# An antibody Fv against a cyclophilin-like domain

The site on this cyclophilin-like domain-containing protein from Lactobacillaceae posed a mixed chemical problem. Aromatic rings and a proline lay among carboxylates, serines and accessible backbone, so a binder had to cover nonpolar surface without stranding the polar groups beside it. All structures and binding outcomes here came from a predictive model, and none was measured in an assay.

Target sequence: MKKISIEVQGKLYLAELEESKVSNEIQEQLPLNLKLNRSGSNEYYNSLPKSIKATANGTSHVQPGYIYYFAGSNAFSLNFADLNISPYSVIEIGRIVDSSLIEVLINGPETIDIKITLL

Starting Fv: VH: QVQLVQSGAEVKKPGASVKVSCKASGYKITDNAINWVRQATGQGLEWMGGMMARHNEPGYAQKFQGRVTMTTNTAISTAYMELSSLRSEDTAVYYCVRPPFEGSKGRQIILSYPWGQGTLVTVSS VL: QSVLTQPPSASGTPGQRVTISCSGSSSNDGGYYVSWYQQLPGTAPKLLIYSDNNRPSGVPDRFSGSKSGTSASLAIGGLQSEDEADYYCAASGKDSDEGFVFGGGTRLTVL

A model of the two together, with the target as the first chain:
């Protein structure tokens, strides 16, 4: 696991990214500033600036506090709800360590600006 | 008012393909997946697959893997289902549907779960 | 493979209460929500019940849903002649390649 910080609304939150081929390609794009859109029930997401060439097996069970990559939209996703998205799948790339960020996401606005930095 | 309006009936020969459209109004197609369900005359409902438009992520029923393609054009709020290598057994009414399941109910914003009016596809020589 | 089993038919007289069962296989036990659809002759299906026991706006309260373990039920109280239709249960499967599953349908006759 590689440690990262996620800055939201001027506050830094600790998270971790996996040591996988997909996650490593995402880490090569850091630092990133992203404007994330809320899907009202479970996630904040947006496309990465560069595409990911690697692939991985996905999951259909998304969990609160996990970080995902959607290959179909080239999207970085912060998940805040427990949801079965079958028959669709998503690639796990990490997790939020500072759980107070999960509450911020649950109660957050329609869009958030985040900054992602390798520690 | 949320509505799903489908393209008109089609007659096809065996081996051809059909592409059915489904235009959504009254909501953003990126907010929900659109699913496709078919029903042969006098038969039950059969799920074919769905498309999560915001992530361009399709999921197909095993029976249709390799023959079905589901796509969206989000700029015009339209979903498409294309079925290839048609057989007489594919004669059915094809529905698009906005299913009720979105997971957690904490921020429920969806009040309507419509079906399209249906598209009859007839496959005959 | 996930299977939802419904009786092929049910019947009742006006004013009675009728229950339609929907039994799951191992894939649909517990962690997933069940919905119910009504299909009147010659029409598209209509959602009656979602998330096991919720009614959408415009569905009368004489329609109710319940779920216990792998078994779900649709109850129709105060049966009316207009309730004569086909009824389908549906659920998400646990495996991503199964997706969404419909029951075989129940033809309700009002005598």
């Amino acid at each position: 696991m590689k440690k990262i910080s996620i800055e939201v609304q001027g506050k830094l939150y600790l998270a971790e990214l996996e040591e996988s081929k997909v996650s490593n390609e995402i880490q090569e794009q850091l630092p990133l500033n992203l404007k994330l859109n809320r899907s009202g029930s479970n996630e904040y997401y947006n496309s990465l600036p560069k595409s990911i060439k690697a692939t991985a097996n996905g999951t259909s069970h998304v969990q609160p506090g996990y970080i995902y990559y959607f290959a179909g939209s080239n999207a970085f996703s912060l998940n805040f709800a427990d949801l079965n998205i079958s028959p669709y799948s998503v690639i796990e790339i990490g997790r939020i360590v500072d759980s107070s960020l999960i509450e911020v996401l649950i109660n957050g606005p329609e869009t958030i600006d985040i900054k992602i930095t390798l520690l | 008012q949320v509505q799903l309006v489908q393209s008109g009936a089609e007659v096809k020969k065996p081996g051809a393909s059909v592409k059915v459209s489904c235009k959504a109004s009254g909501y953003k197609i990126t907010d929900n997946a659109i699913n496709w369900v078919r029903q042969a005359t006098g038969q039950g409902l059969e799920w074919m697959g769905g498309m999560m438009a915001r992530h361009n992520e399709p999921g197909y029923a095993q029976k249709f893997q390799g023959r079905v393609t589901m796509t969206t054009n989000t700029a015009i709020s339209t979903a498409y289902m294309e079925l290839s290598s048609l057989r007489s057994e594919d004669t059915a009414v094809y529905y698009c549907v906005r299913p009720p399941f979105e997971g957690s109910k904490g921020r429920q914003i969806i009040l309507s779960y419509p079906w399209g009016q249906g598209t009859l596809v007839t496959v005959s020589s | 493979q996930s299977v939802l089993t419904q009786p092929p038919s049910a019947s009742g007289t006006p004013g009675q209460r009728v229950t339609i069962s929907c039994s799951g296989s191992s894939s649909n036990d517990g962690g997933y929500y069940v919905s119910w659809y009504q299909q009147l002759p010659g029409t598209a299906p209509k959602l009656l019940i979602y998330s096991d026991n919720n009614r959408p706006s415009g569905v009368p309260d004489r329609f109710s849903g319940s779920k216990s373990g792998t078994s779900a039920s649709l109850a129709i109280g105060g049966l009316q002649s207009e309730d004569e239709a086909d009824y389908y249960c549906a659920a998400s499967g646990k495996d991503s390649d199964e997706g969404f599953v419909f029951g075989g349908g129940t033809r309700l006759t009002v005598l």

Numbering ran sequentially along each chain, without an antibody numbering scheme. The starting Fv, the first working design, engaged the target mainly through CDR-H2. Heavy-chain Arg54 and His55 met the patch around target Glu43 and Tyr45, while heavy-chain Ala33, Trp47, Met51 and Met52 gathered around target Pro87 and Tyr88.

## Around the target's Pro87 and Gly72

Following heavy-chain Gly50Tyr and light-chain Gly99Glu, the complex showed greatly impaired predicted binding. Heavy-chain Gly50 had grazed target Tyr88, and light-chain Gly99 had brushed target Ser86 and Pro87. The model could not place the variant reliably, leaving no new contacts to read. A large ring or a carboxylate may have been hard to fit where there had been no side chain.

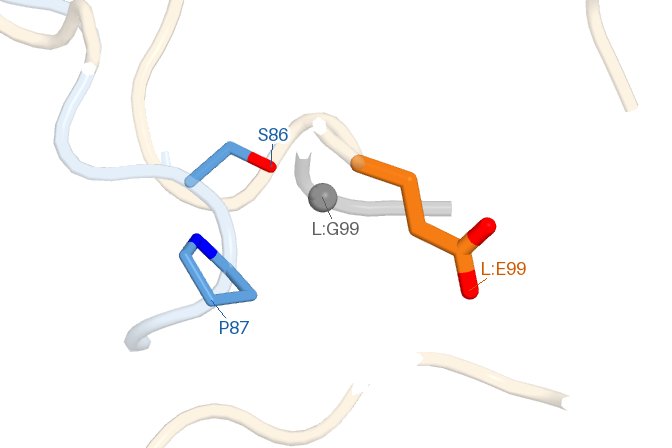
Light-chain Gly99Glu near target Ser86 and Pro87, overlaid on the earlier pose, with the old side chain gray, the new one orange and target residues blue. These views use one predicted model apiece and draw its polar contacts as dashes; the description keeps to bonds found in a majority of the models.

With heavy-chain Asn56His and light-chain Gly99Ala, recognition of the target was predicted to improve. Heavy-chain Asn56 had rested on target Gly72, and the broader histidine ring covered Ser73 too. The light-chain alanine turned a glancing contact into packing on target Pro87, a natural partner for a methyl group. Heavy-chain Phe101 also gained contact with target Gly40. Either change could have supplied the benefit, and both entered the working design.

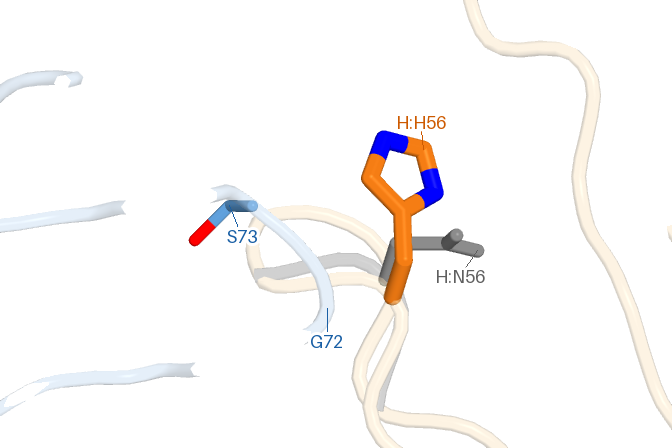
Heavy-chain Asn56His beside target Gly72 and Ser73.

## The target's Glu43 patch and the CDR-H3 rim

The variant with heavy-chain His55Met and Gly103Glu was computed to be strongly affinity-reducing. Heavy-chain His55 had hydrogen-bonded to target Glu43 and Ser73 while packing on Tyr45 and Phe70, and heavy-chain Gly103 had skimmed target Leu83 and Asn84. No dependable pose emerged. Methionine could offer nonpolar contact but lacked the ring's hydrogen-bonding nitrogens, a plausible cost, although the added glutamate may also have contributed.

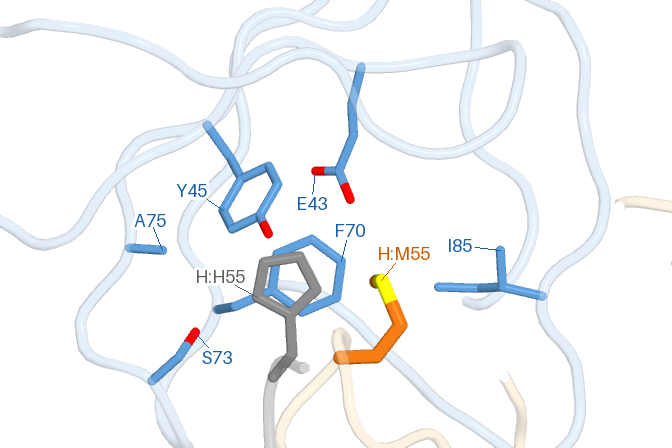
Heavy-chain His55Met, overlaid on the earlier pose, with target Glu43, Tyr45, Phe70 and Ser73.

Following heavy-chain Arg54His and Arg107Asn, modelled binding was impaired. Heavy-chain Arg54 had formed a salt bridge with target Glu43, hydrogen-bonded to Ser39 and packed on Ser39 and Tyr45. Histidine kept the Ser39 bond and the Tyr45 packing, but made only a hydrogen bond to Glu43. Heavy-chain Asn107 touched target Asn84 alone, where arginine had also reached Ser86. Lost charge and reach probably mattered, and both arginines stayed.

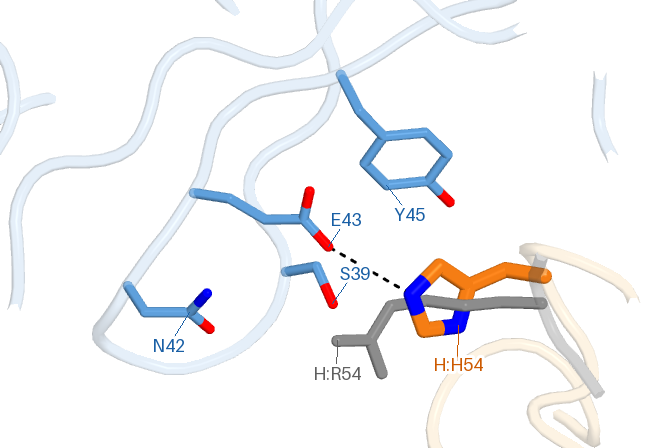
Heavy-chain Arg54His with target Ser39, Asn42, Glu43 and Tyr45.

Should heavy-chain His55Asn and Lys105Arg be made, the model predicted, recognition would deteriorate sharply. The variant found no settled position on the target. Asparagine could in principle hydrogen-bond, but offered no ring to lay against target Tyr45 and Phe70, hinting that the histidine served through both shape and polarity. Heavy-chain Lys105 had only brushed target Asp82 and Leu83, and the effect of replacing it could not be separated.

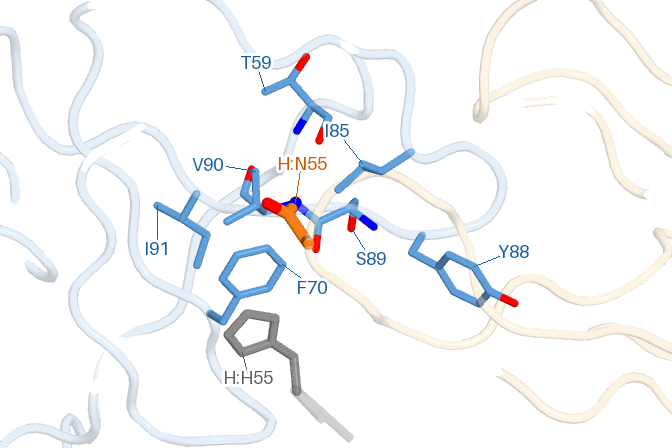
Heavy-chain His55Asn, overlaid on the earlier pose, with target Phe70, Ile85 and Tyr88.

## Beside the target's Tyr88 and Asp82

Heavy-chain Gly50Ser with Glu102Tyr was predicted to reduce affinity greatly. Heavy-chain Gly50 had lain at the edge of target Tyr88, while heavy-chain Glu102 had no consistent target contact. The resulting pose was too uncertain to interpret. Serine, like tyrosine before it, may have crowded a position suited to glycine, but those sparse contacts did not explain so large a loss.

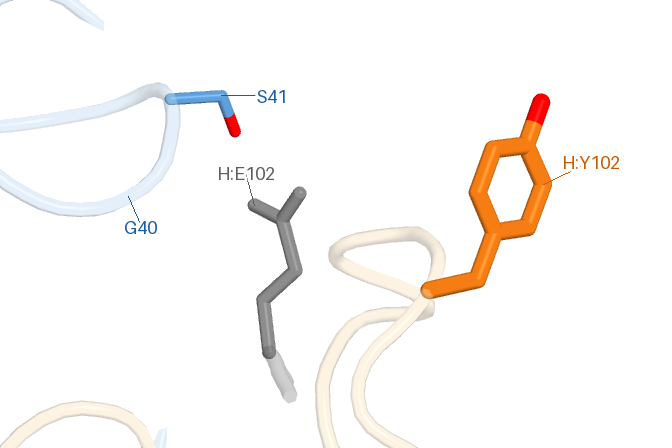
Heavy-chain Glu102Tyr, overlaid on the earlier pose, near target Gly40 and Ser41.

Following heavy-chain Met52Leu and Gly106Arg, the complex showed improved predicted binding. In the working design, heavy-chain Met52 had packed on target Phe70, Ile85 and Tyr88, whereas leucine kept only Tyr88. Heavy-chain Arg106 grazed target Asn84, where glycine had made no steady contact. Heavy-chain Glu57 lost its contacts with target Phe70 and the Ala71 backbone, and heavy-chain Phe101 left target Gly40.

The contacts therefore did not explain the gain. Leucine's less flexible side chain or arginine's charge near an acidic site might have helped. Both changes were carried into the working design.

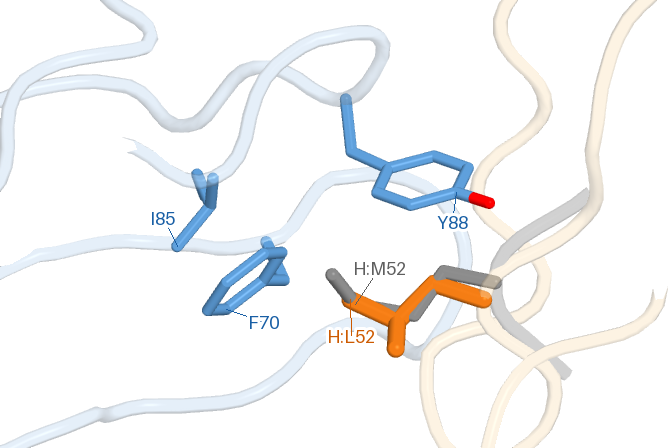
Heavy-chain Met52Leu with target Phe70, Ile85 and Tyr88.

With heavy-chain His56Asn and Lys105Gln, recognition was expected to deteriorate severely. Heavy-chain His56 had covered target Gly72 and Ser73, and heavy-chain Lys105 had by then come to rest against target Asp82. The variant yielded no trustworthy pose. It gave up both the ring and a positive charge beside a carboxylate, and either loss could have counted.

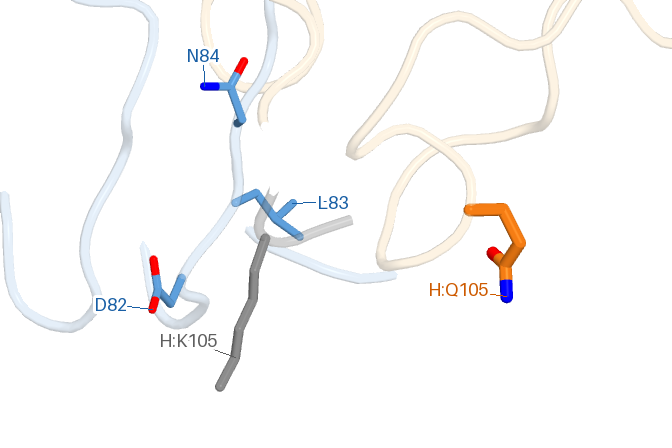
Heavy-chain Lys105Gln, overlaid on the earlier pose, near target Asp82, Leu83 and Asn84.

The heavy-chain Arg54Ser and Ile109Pro variant was strongly affinity-reducing in the model. Its placement was uncertain, but serine was uncharged and probably too short to replace arginine between target Ser39, Glu43 and Tyr45. Heavy-chain Ile109 had packed on target Pro87, and proline may have disturbed that contact by constraining the CDR-H3 backbone.

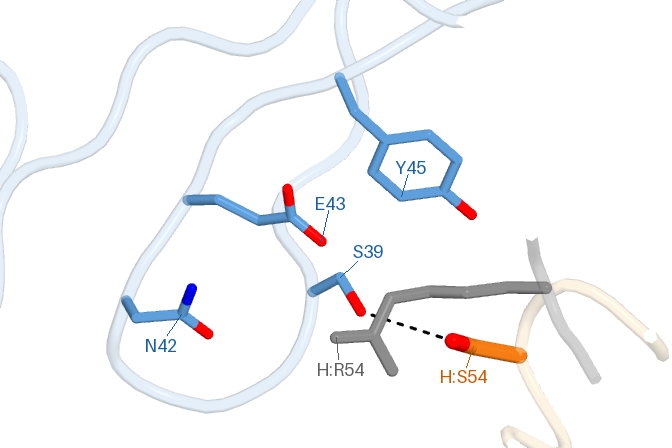
Heavy-chain Arg54Ser with target Ser39, Asn42, Glu43 and Tyr45.

Following heavy-chain Gly50Ala and Arg106Ile, computed binding was heavily impaired. The light contacts of these positions, with target Tyr88 and Asn84 respectively, gave way to an unresolved pose. Tyrosine, serine and now alanine at heavy-chain position 50 had each accompanied a steep loss, suggesting little room for even a methyl group. Each had come with a second change, however, here the removal of a positive charge.

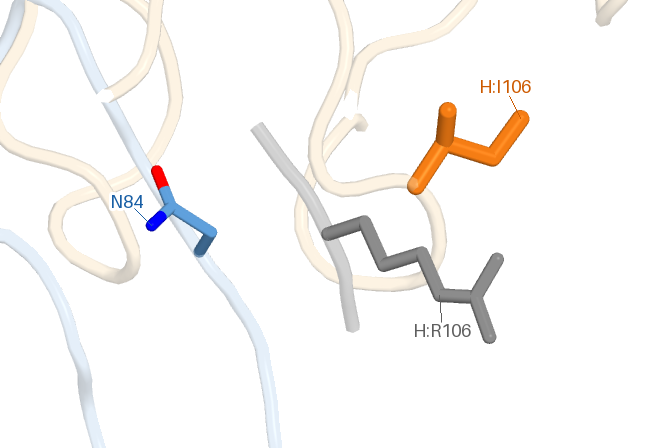
Heavy-chain Arg106Ile, overlaid on the earlier pose, near target Asn84.

Should heavy-chain Asn35Asp and Leu52Asp be made, recognition was forecast to fall steeply. Both positions had faced target Tyr88, the asparagine touching lightly and the leucine packing against it. No reliable complex was obtained. Two carboxylates beside an aromatic ring would probably have been costly to strip of water, especially on approach to an already acidic site.

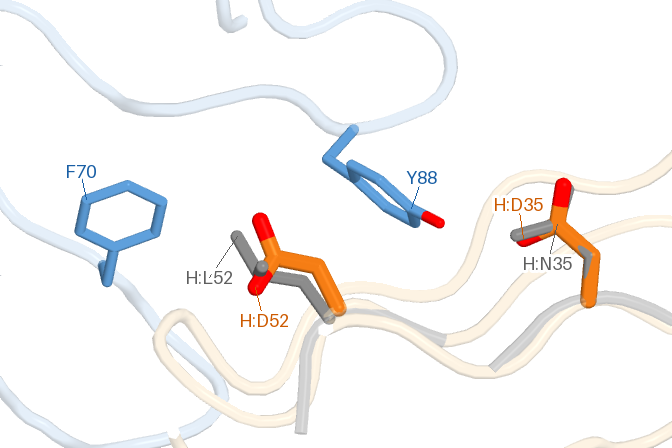
Heavy-chain Leu52Asp and Asn35Asp, overlaid on the earlier pose, with target Phe70 and Tyr88.

## Backbone contacts and the aromatic surface

Heavy-chain Leu52Gly with Ser104Ala was predicted to be sharply affinity-reducing. The model did not settle on a pose. Glycine removed the side chain that had covered target Tyr88. Heavy-chain Ser104 had bonded backbone to backbone with target Asn84, which alanine could in principle still do, so any cost there was probably indirect, perhaps through loop shape.

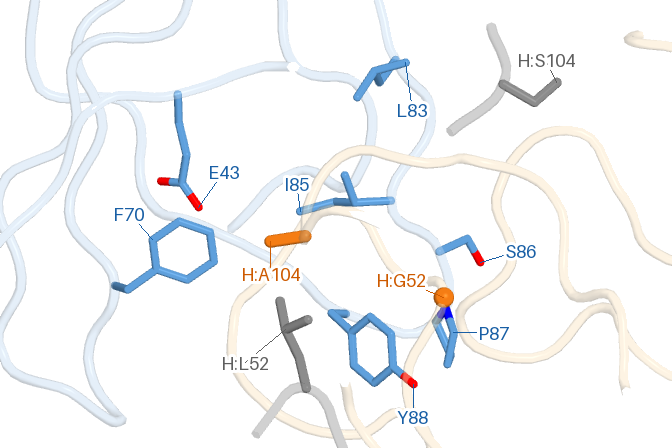
Heavy-chain Ser104Ala and Leu52Gly, overlaid on the earlier pose, with target Phe70, Leu83, Ile85 and Tyr88.

Following heavy-chain Ala33Tyr and Glu57Leu, predicted binding was far weaker. Heavy-chain Ala33 had packed on target Tyr88, and heavy-chain Glu57 had hydrogen-bonded to the backbone of target Gly72. The variant could not be positioned with confidence. Tyrosine may have overfilled a space that suited a methyl group, while the leucine side chain had no means of accepting a hydrogen bond.

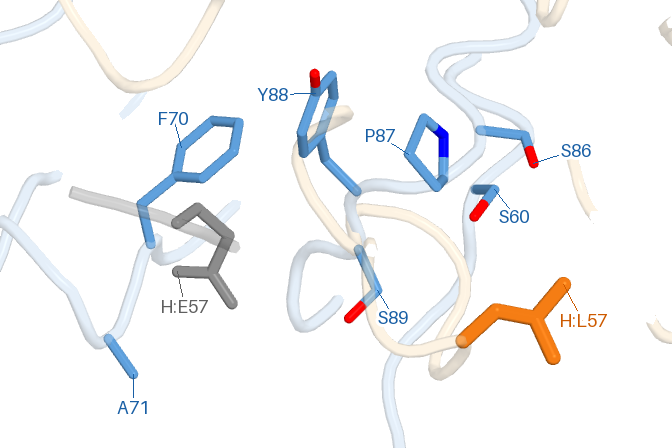
Heavy-chain Glu57Leu, overlaid on the earlier pose, with target Phe70, Ala71 and Tyr88.

With heavy-chain Ser104Leu and Lys105Ser, modelled recognition deteriorated greatly. These neighbors had held CDR-H3 against target Asn84 and Asp82, and no credible pose remained without them. Leucine may have unsettled the backbone pairing, and serine lacked lysine's length and charge. Charge alone was an incomplete explanation, since the earlier variant with arginine at heavy-chain position 105 had also fared badly, albeit with a change at heavy-chain His55.

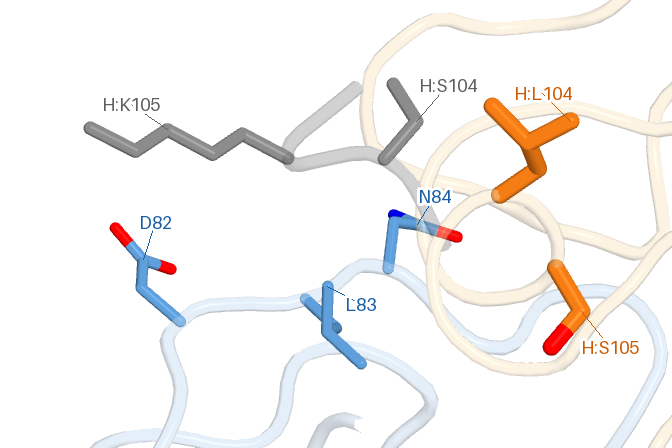
Heavy-chain Ser104Leu and Lys105Ser, overlaid on the earlier pose, near target Asp82, Leu83 and Asn84.

The variant carrying heavy-chain Asn35Met and Arg54Leu was computed to lose much of its affinity. Its pose was again indeterminate. Leucine could reproduce neither the salt bridge to target Glu43 nor the hydrogen bond to Ser39, consistent with the losses seen with histidine and serine there. Methionine replaced an amide that had merely skimmed target Tyr88, and its share was unknown.

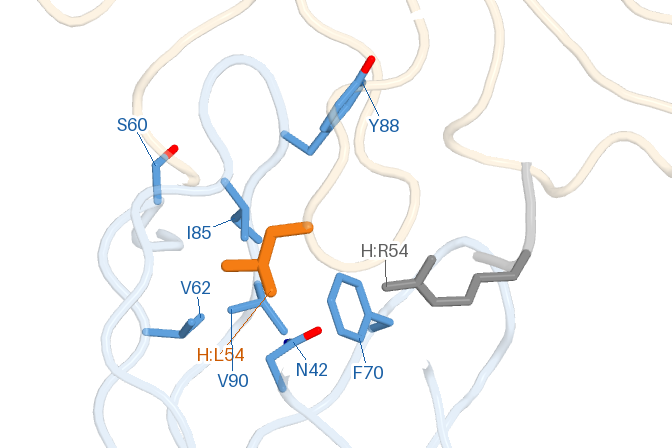
Heavy-chain Arg54Leu, overlaid on the earlier pose, with target Asn42, Phe70, Ile85 and Tyr88.

Following heavy-chain Leu52Tyr and Gly103Asp, the complex showed greatly impaired predicted binding. Tyrosine packed on target Phe70 and Ile85 as well as Tyr88, and heavy-chain Glu57 regained its bond to the target Ala71 backbone. Heavy-chain Asp103 lost glycine's faint contact with target Leu83. The broader packing did not account for the loss. The ring may have fitted with strain, or the aspartate, like glutamate earlier, may have been unwelcome near the loop bearing target Asp82.

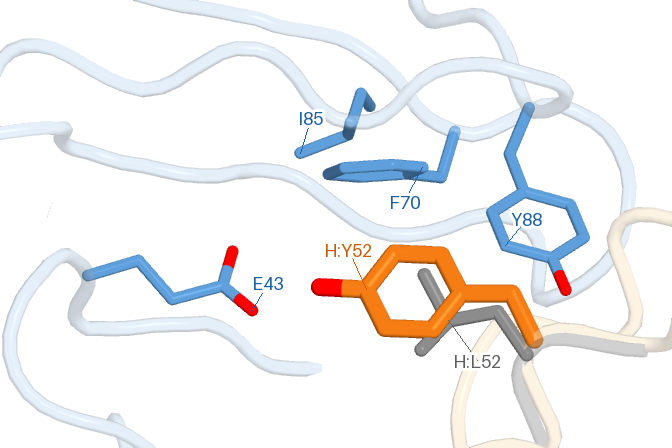
Heavy-chain Leu52Tyr with target Glu43, Phe70, Ile85 and Tyr88.

Should heavy-chain Leu52Glu and Ser104Tyr be made, the prediction ran, recognition would deteriorate drastically. No convincing pose was found. Glutamate, like aspartate, put a charge where leucine had covered target Tyr88. Tyrosine, like alanine and leucine, displaced the small polar residue whose backbone had paired with target Asn84. Either could have been responsible, and the working design stood.

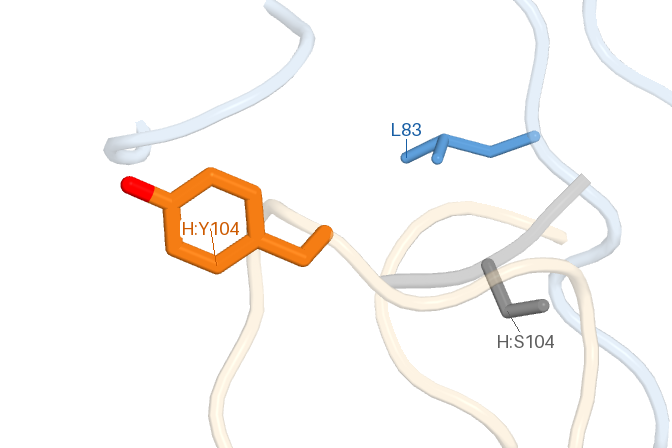
Heavy-chain Ser104Tyr, overlaid on the earlier pose, near target Leu83.

## The interface as a whole

The best design overall carried heavy-chain Met52Leu, Asn56His and Gly106Arg with light-chain Gly99Ala. It was predicted to bind far better than the starting Fv, with a confidently modelled interface.

Final Fv: VH: QVQLVQSGAEVKKPGASVKVSCKASGYKITDNAINWVRQATGQGLEWMGGMLARHHEPGYAQKFQGRVTMTTNTAISTAYMELSSLRSEDTAVYYCVRPPFEGSKRRQIILSYPWGQGTLVTVSS VL: QSVLTQPPSASGTPGQRVTISCSGSSSNDGGYYVSWYQQLPGTAPKLLIYSDNNRPSGVPDRFSGSKSGTSASLAIGGLQSEDEADYYCAASGKDSDEAFVFGGGTRLTVL

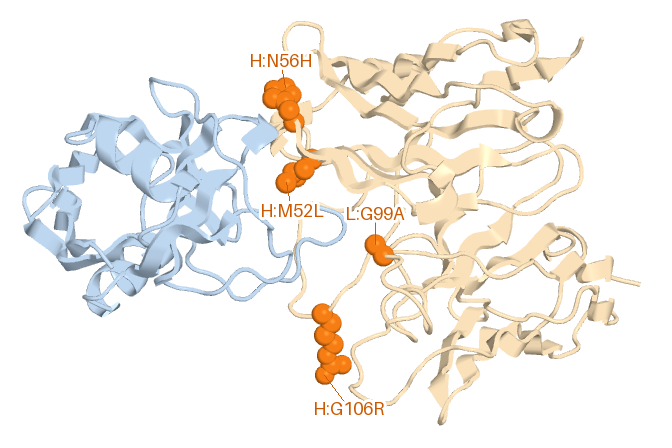
The whole final complex, with the target pale blue, the binder pale orange and the side chains that differ from the start as orange spheres.

Because every variant held two changes, the preferences at single positions remained inferences. At the target's Glu43 patch, the predictions favored a long cation at heavy-chain position 54, for the salt bridge, and a hydrogen-bonding ring at 55, reaching target Ser73, Tyr45 and Phe70. Heavy-chain His56 and Glu57 extended this contact over target Gly72.

Around target Tyr88, they favored modest nonpolar side chains, heavy-chain Ala33 and Leu52, with glycine at 50 and a backbone hydrogen bond from 51. Target Pro87 was covered by heavy-chain Trp47 and Ile109 and light-chain Ala99. Along the target loop from Asp82 to Ser86, they favored heavy-chain Ser104, paired through its backbone, followed by the basic run of Lys105, Arg106 and Arg107.

The predictions argued against replacing heavy-chain Arg54 or His55, crowding target Tyr88, and adding carboxylates beside that ring or at heavy-chain position 103. Broader packing alone did not signal better predicted binding at this site.